Substitutions in a minibinder against DsrE

An isoleucine flanked by lysines marks the binding site on a helix of the target, the sulfur reduction protein DsrE from the TACK group. It offers a nonpolar patch with a charged rim, beside a strand whose backbone is open to hydrogen bonding.

Target sequence: MATLKVVIKLLLGPYTFEHSEVAVKIAEKALERGAEVILFLYMDGVHCVKKGQKPREFANIEEKIAQLACRGVKVVACMRCATARGYSLEDVVEGSSFEPLHYFAEHVKSADVVITIGK

Starting binder, 73 residues: GLEMIVENPRGKTFFVMGDKEKLEKMMKEVAKELEDELKGKSELEKMEMIIDKLAELIVKKVFKKALEIKKNN

In silico complex, binder last:
């Protein structure tokens, strides 16, 4: 049976605009339809996996991403973007990986769908 | 600038959502469709319901097209 491979590239962080909420929901719906899903966090998108987020008036993006990771979504932060912003793996949602951009390019090459969200 | 691009890396672009204004327009259209369901909900619940429906519509459209392309290859 053919399984769709979906790569979602998110460039904007949480709580300023709706992009991260849209991205996590698209990942969720794709996973529910049986897709292999990779959520790639680029630029300010890496803030989505920062531990300790305590939004009062927003859906908690850290929690949603943790749920996606538990359900089998590959959560990947751009290594250069994350380290430039001062993050190490202990600072982010468990199950997240830091990968170089060629990792993303390899997955894009084999993907059925690439969804880029952000500017 | 562009807010969302949906593409098959080996084929044509499926869907492009342009400037921020277009995303906001799509969300307003979904909110109108959900008007009765949104009554009495908190602002957080309303936003979550709107984005949930929007994502459902996007994924439904994208998967239909992606599966057609894969079936015909």
């Amino acid at each position: 049976m053919a399984t769709l491979k979906v790569v979602i590239k998110l460039l904007l962080g949480p709580y300023t605009f709706e992009h991260s909420e849209v991205a996590v929901k698209i990942a969720e719906k794709a996973l529910e339809r049986g897709a292999e899903v990779i959520l790639f966090l680029y630029m300010d998108g890496v803030h989505c996996v920062k531990k300790g987020q305590k939004p009062r008036e927003f859906a908690n993006i850290e929690e949603k991403i943790a749920q996606l990771a538990c359900r089998g979504v590959k959560v990947v932060a751009c290594m250069r973007c994350a380290t430039a912003r001062g993050y190490s793996l202990e600072d982010v949602v468990e199950g997240s990986s830091f990968e170089p951009l060629h990792y993303f390019a390899e997955h894009v090459k084999s993907a059925d769908v690439v969804i880029t969200i952000g500017k | 600038g562009l807010e969302m691009i949906v593409e098959n890396p080996r084929g044509k672009t499926f869907f492009v959502m342009g400037d921020k204004e277009k995303l906001e327009k799509m969300m307003k259209e979904v909110a109108k469709e959900l008007e009765d369901e949104l009554k009495g909900k908190s602002e957080l619940e309303k936003m979550e319901m709107i984005i949930d429906k929007l994502a459902e519509l996007i994924v439904k459209k994208v998967f239909k097209k992606a599966l057609e392309i894969k079936k015909n290859n």

All structures and binding outcomes here are computed predictions, not measurements. The starting binder is the current lead at the outset. Its second helix lies across target K25, I26 and K29, while its N-terminal loop runs along target V114 to G118. Every substitution is in the binder, and each trial is made on the current lead.

Trial 1 combines L2E, D52E, I58F and K60H, and the variant is predicted to engage the target about as strongly as the current lead. In the second helix, E52 keeps the salt bridge to target K29 but not to K25, F58 adds target I115, and H60 hydrogen bonds to target R33 where lysine had packed. The pose shifts, loosening the binder's N-terminus, E2 included. Gains and losses may cancel.

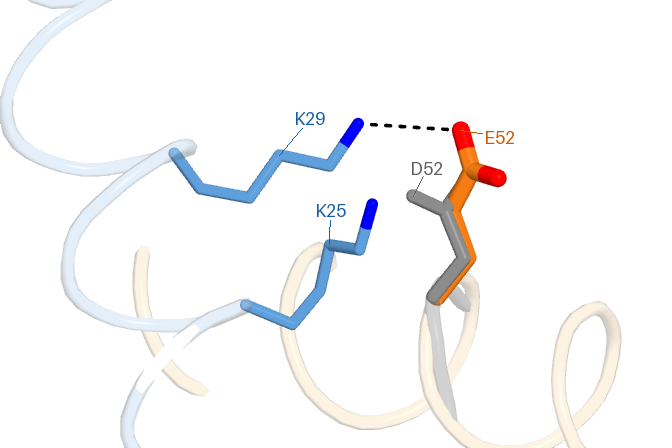
D52E with target K25 and K29, showing the old side chain in gray, the new one in orange and target residues in blue. Here and below, any dashes link polar atoms that lie close in one sampled model; the description keeps to bonds found in a majority of the models.

If E3P, I5L, N8D and I58V are introduced, as in trial 2, the prediction is essentially no change. The substituted loop positions let go of target H19, T116 and G118, while binder K12 finds the backbone of target K109 and A111, perhaps compensating. The smaller V58 still reaches target I26.

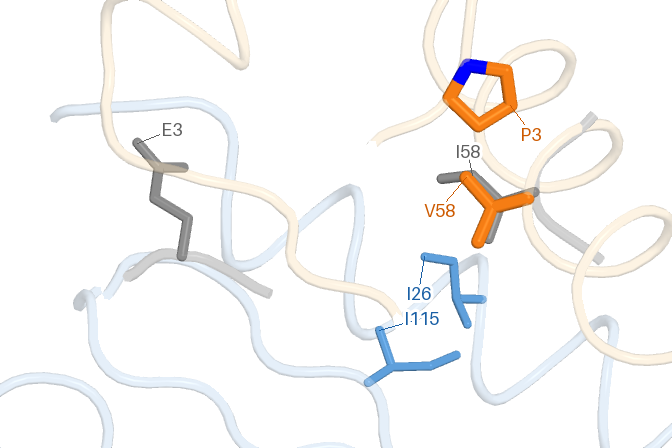
E3P and I58V with target I26 and I115, the old binder laid onto the new pose.

Trial 3 evaluates E24A and A66K, and the call on predicted binding is unfavorable. Binder position 24 gives up only a glancing contact with target E18. A66 rested against target L4, and lysine extends to target D112 and V113 in a shifted pose. A long, charged side chain may be costly in this partly nonpolar spot, though its effect is not isolated.

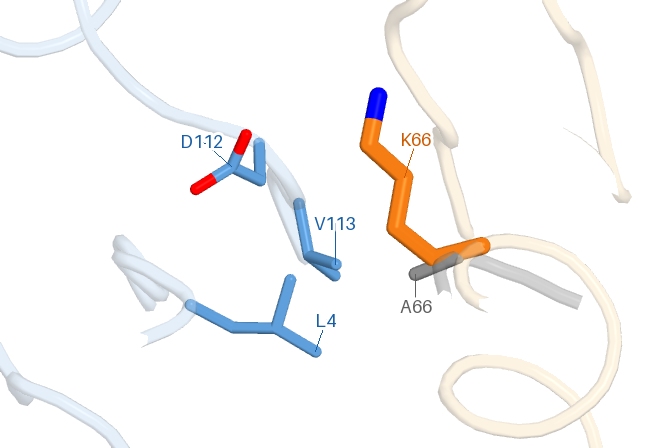
A66K with target L4, D112 and V113.

In trial 4, the M47N and V59Q variant is modelled to bind less strongly than the current lead. N47 gains a hydrogen bond to target E21, but Q59 leaves target I26 and lies against K29 and R33 as the pose moves. Losing nonpolar cover on the target isoleucine plausibly outweighs the new bond.

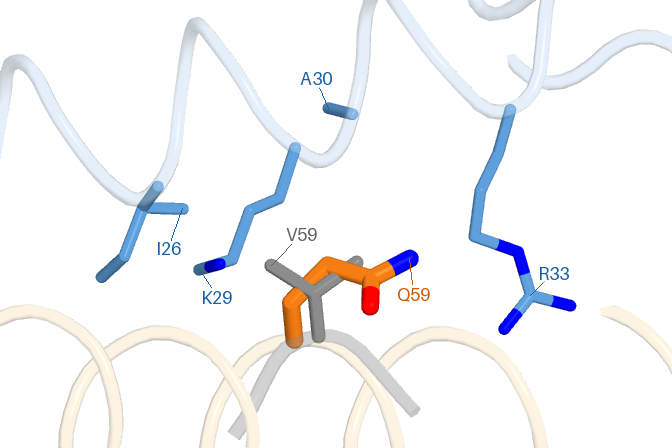
V59Q with target I26, K29, A30 and R33.

With E7Q and R10K in trial 5, the computed verdict is little or no change. Q7 keeps the hydrogen bond to target V114, which runs between backbones and needs no particular side chain. K10 drops the arginine's bond to the backbone of target K109, apparently at little cost.

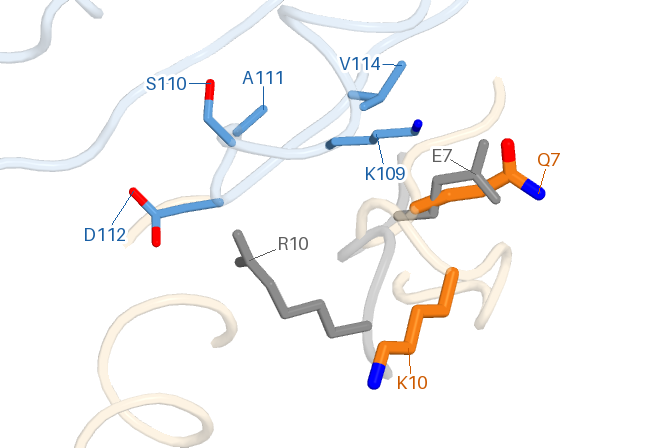
E7Q and R10K with target K109, S110, A111, D112 and V114.

Trial 6 tests E3R, I5F, V6G and A55P, and the predicted effect is unfavorable. The binder's loop loses its hold on target V114 to G118, while P55 adds target V22 to the alanine's contacts with K25 and I26. Much of that loop came away harmlessly in trial 2, so suspicion falls on proline, which lacks the amide hydrogen that a helix needs.

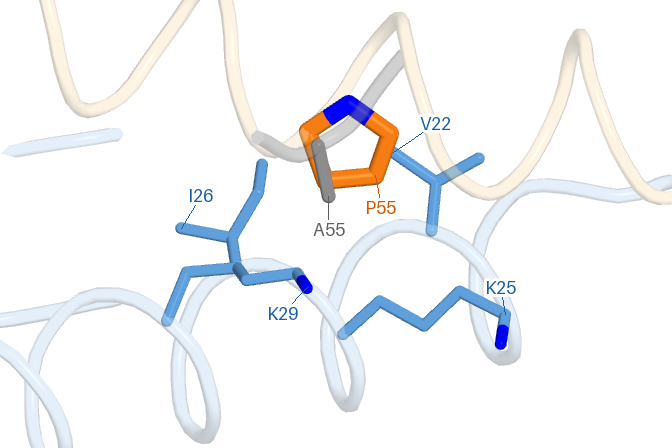
A55P with target V22, K25, I26 and K29.

The trial 7 variant, A55D with E56D, is expected to bind far less strongly than the current lead. D56 stays against target K29 and gains a salt bridge to R33. D55, however, puts a carboxylate against target V22, K25 and I26, and binder I58 loses touch with that isoleucine. Stripping water from a charge to bury it is a likely cause.

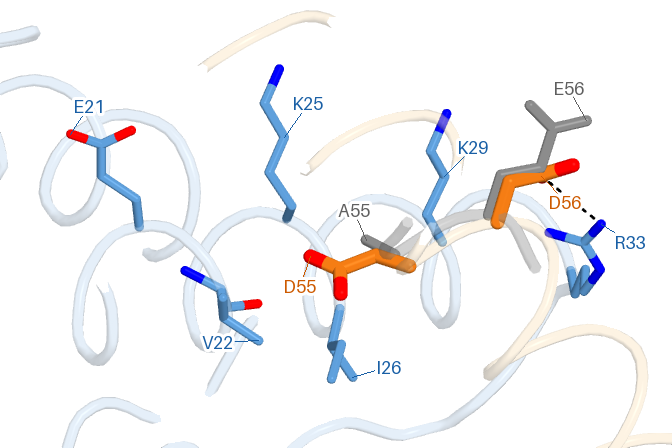
A55D and E56D with target E21, V22, K25, I26, K29 and R33.

When trial 9's predecessor, trial 8, introduces R10Y and F14Y, predicted binding stays about level. Y10 gives up the bond to target K109, and the ring at binder strand position 14 moves from target V113 to V114. In the shifted pose binder K12 bonds to target K109, perhaps standing in for the arginine.

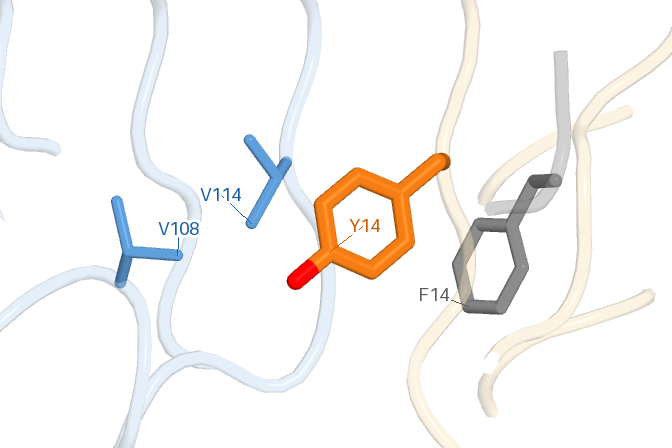
F14Y with target V108 and V114, the old binder laid onto the new pose.

Trial 9 assesses I5F, K20F, E24Q and A55H, and the computed call is strongly unfavorable. F5 retains the backbone bond to target T116. In the first helix, F20 loses both the packing on target F17 and the salt bridge to E18, and Q24 makes no lasting contact. H55 sets a polar ring against target K25 and I26, where a methyl group had sufficed. Either helix could account for the drop.

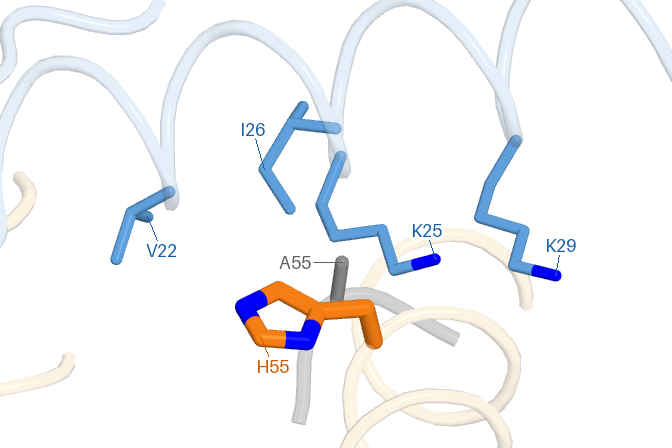
A55H with target V22, K25, I26 and K29.

In trial 10, the L2T, I5T, E7Y and F14K variant is predicted to bind about as well as the current lead. The loop's backbone bonds to target V114, T116 and G118 disappear, and K14 only grazes target V114 where phenylalanine had rested on V113. Binder T13 now pairs with target D112 and V114, suggesting that the binder's strand can replace its loop.

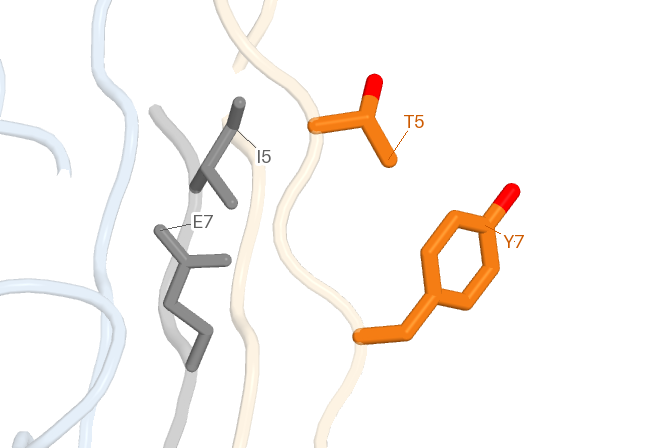
I5T and E7Y, the old binder laid onto the new pose, with no target residue near enough to draw.

If E3D, L44G, E48L and E56L are introduced, as in trial 11, the prediction is impaired binding. D3 keeps the backbone bond to target G118, and L56 still meets target K29. G44 loses the leucine's packing on target F58 and A59, and L48 cannot form the salt bridge to target K64. These losses, or glycine's flexibility within a helix, could explain the decline.

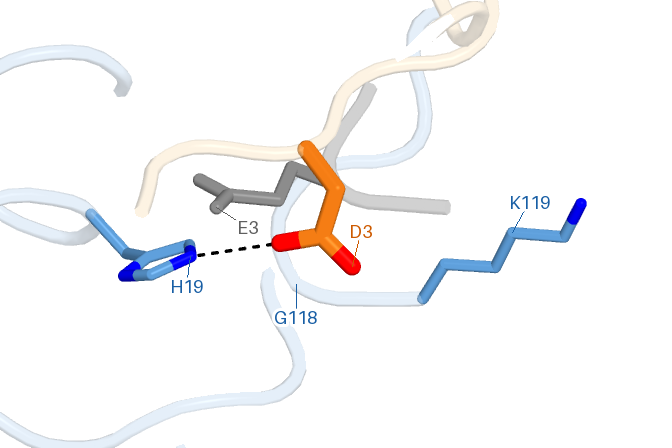
E3D with target H19, G118 and K119.

Trial 12 examines E3R and E7D, and the modelled effect is neutral. Both loop residues lose their hydrogen bonds to the target. As the pose shifts, binder K12 bonds to target K109 and binder T13 to target D112 and V114, so one backbone pairing again seems to replace another.

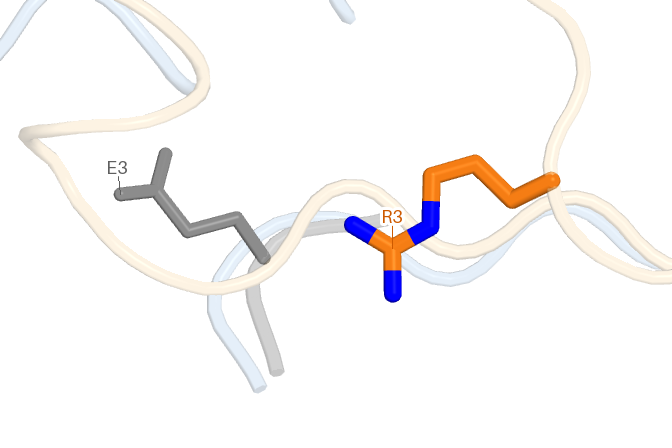
E3R, the old binder laid onto the new pose, with no target residue near enough to draw.

The trial 13 variant carries M47D, A55E, E56R and F63N, and is predicted to engage the target far less strongly than the current lead. Its placement is too uncertain for new contacts to be read. The old ones suggest two problems: asparagine cannot fill the space F63 occupied among target L4, V6, A30, R33 and A35, and E55 would bring charge against target I26.

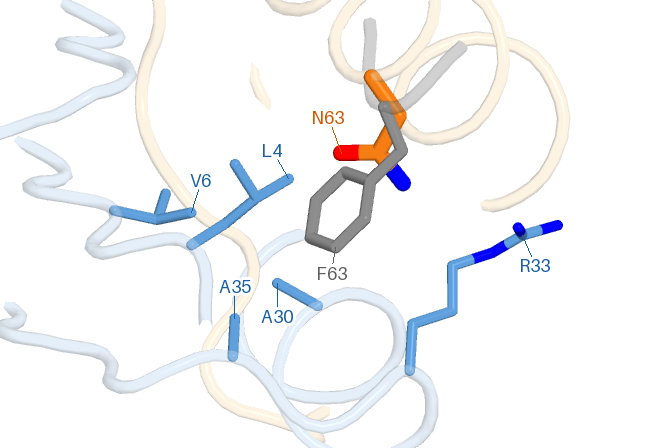
F63N with target L4, V6, A30, R33 and A35, the variant laid onto the earlier design's pose.

With M4L, A55E, A66D and L67F in trial 14, the computed verdict is severe impairment. Again no reliable arrangement emerges. Previously binder M4 lay on target I115 and I117, and binder A66 and L67 on target L4. Turning two interface alanines into acids is a plausible cause, but no single substitution can be blamed.

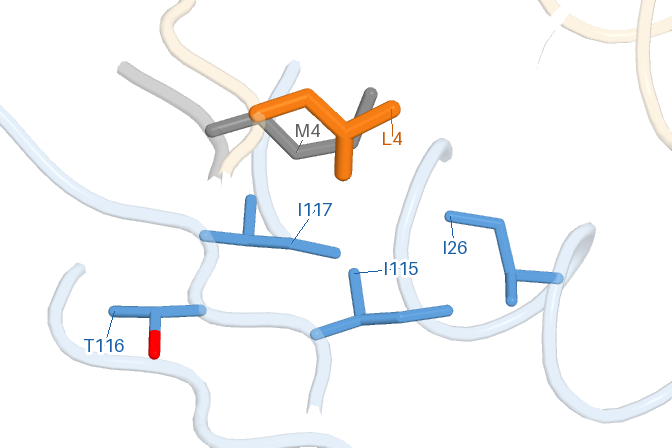
M4L with target I26, I115, T116 and I117.

Trial 15 evaluates I51V and V62I, and the call on predicted binding is neutral. V51 keeps target E21, V22 and K25, while I62 adds target I115 to its contact with V113. These helix positions seem to tolerate small changes in size among branched nonpolar side chains. The starting binder remains the current lead.

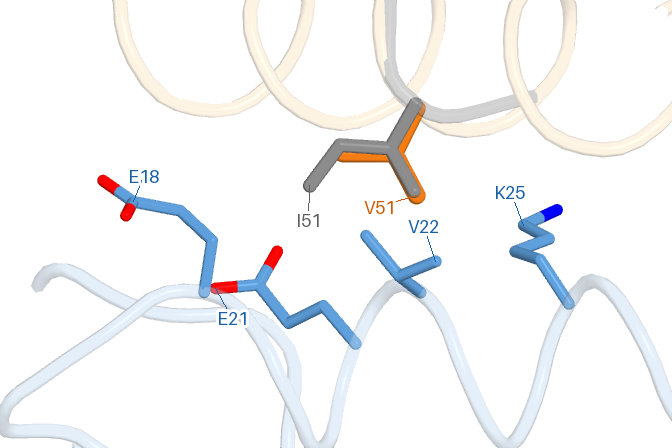
I51V with target E18, E21, V22 and K25.

In trial 16, the M17I and V59I variant is predicted to engage the target more strongly than the current lead. M17 had no stable contact, whereas I17 pairs its backbone with target T116 and G118 and rests on I117. I59 trades target I26 for A30 and R33 while keeping K29. The binder's loop loses contacts as its strand moves in. Similar shifts brought no gain earlier, so the benefit may come from strand-favoring isoleucine extending the pairing, or from the longer reach at position 59. Both substitutions are carried forward.

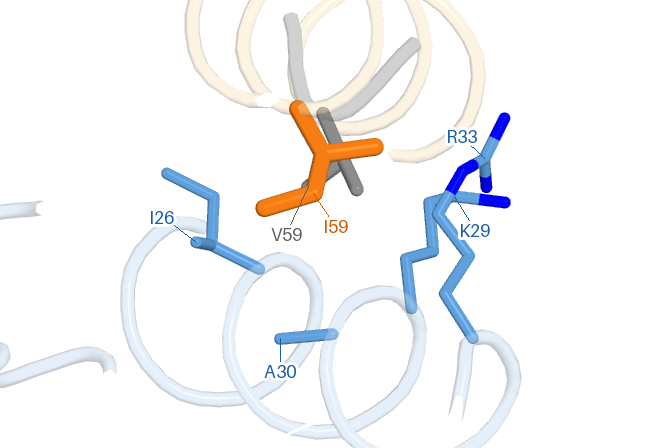
V59I with target I26, K29, A30 and R33.

When trial 17 adds E24M, M27F, I58V and L67Y, the prediction is improved binding. In the first helix, M24 reaches target F17 where glutamate made no stable contact, and F27 covers target F17 and V22 as well as E18. V58 stays on target I26, which binder I59 regains. Y67 keeps target L4, adds M1 and hydrogen bonds to the backbone of A2. Broader nonpolar coverage probably helps, though the contributions are not separable. This variant becomes the current lead.

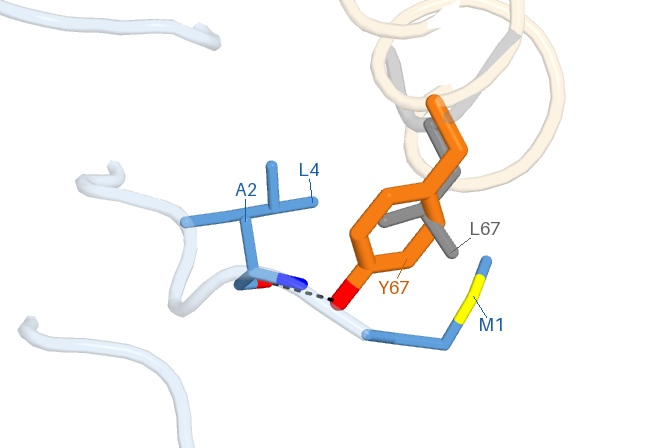
L67Y with target M1, A2 and L4.

Trial 18 tests M4N and K60Q, and the computed effect is neutral. Binder position 4 is now off the interface with either side chain, and position 60 only brushes target R33 before and after, so little seems to be at stake. Neither substitution is kept.

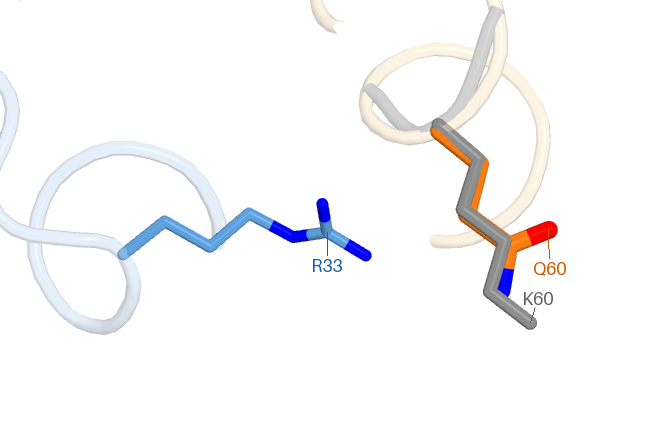
K60Q with target R33.

In trial 19, the F15H, V16T, M47N and A55W variant is expected to bind far less strongly than the current lead. H15 loses the pairing with target V114 and T116 and the packing on I115, T16 leaves target K119, and N47 leaves target E18. W55 presses on target V22, K25 and I26 in a shifted pose. Its bulk may displace the helix, and the more polar strand may also be responsible.

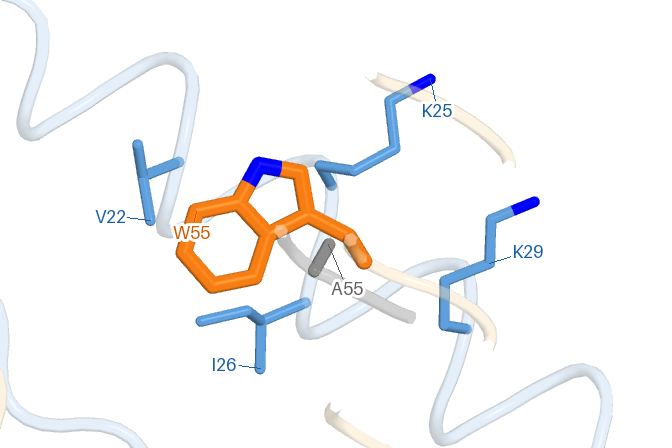
A55W with target V22, K25, I26 and K29.

The best design is the trial 17 variant, carrying M17I, E24M, M27F, I58V, V59I and L67Y. It is predicted to bind far better than the start, and its interface is modelled with confidence.

Final binder: GLEMIVENPRGKTFFVIGDKEKLMKMFKEVAKELEDELKGKSELEKMEMIIDKLAELVIKKVFKKAYEIKKNN

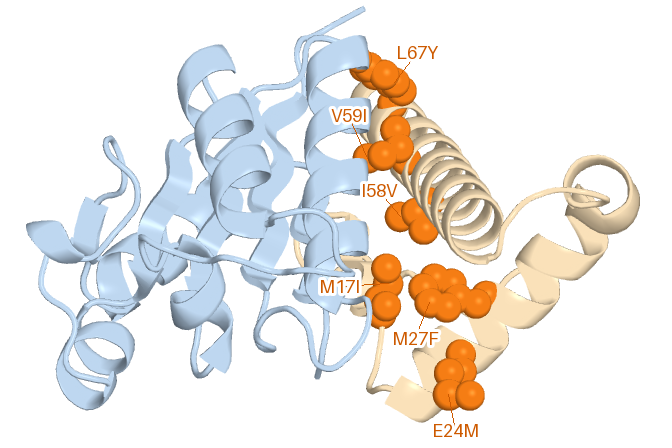
The whole final complex, with the target pale blue, the binder pale orange and side chains that differ from the start as orange spheres.

The predictions favor a binder whose strand, from T13 to I17, pairs with the backbone of target D112 to G118, with nonpolar F15 and I17 covering target I115 and I117. They also favor nonpolar side chains at binder positions 23, 24 and 27 around target F17.

Along the binder's second helix, the favored pattern is branched nonpolar residues at 51, 58, 59 and 62, small alanines at 55 and 66, phenylalanine at 63 between target L4 and A30, and tyrosine at 67 beside the target's N-terminus. Charges sit at the rim, where binder D52 and E56 meet target K29, E56 also meets target R33, and binder K70 meets target D112.

Above all, the predictions argue against charge, bulk or proline at binder position 55, facing target I26. Every variant that replaced this alanine fared worse, although each carried other substitutions too. Polar replacements at binder positions 15, 47, 59, 63 and 66 deserve similar caution, while the N-terminal loop and position 60 appear much more forgiving.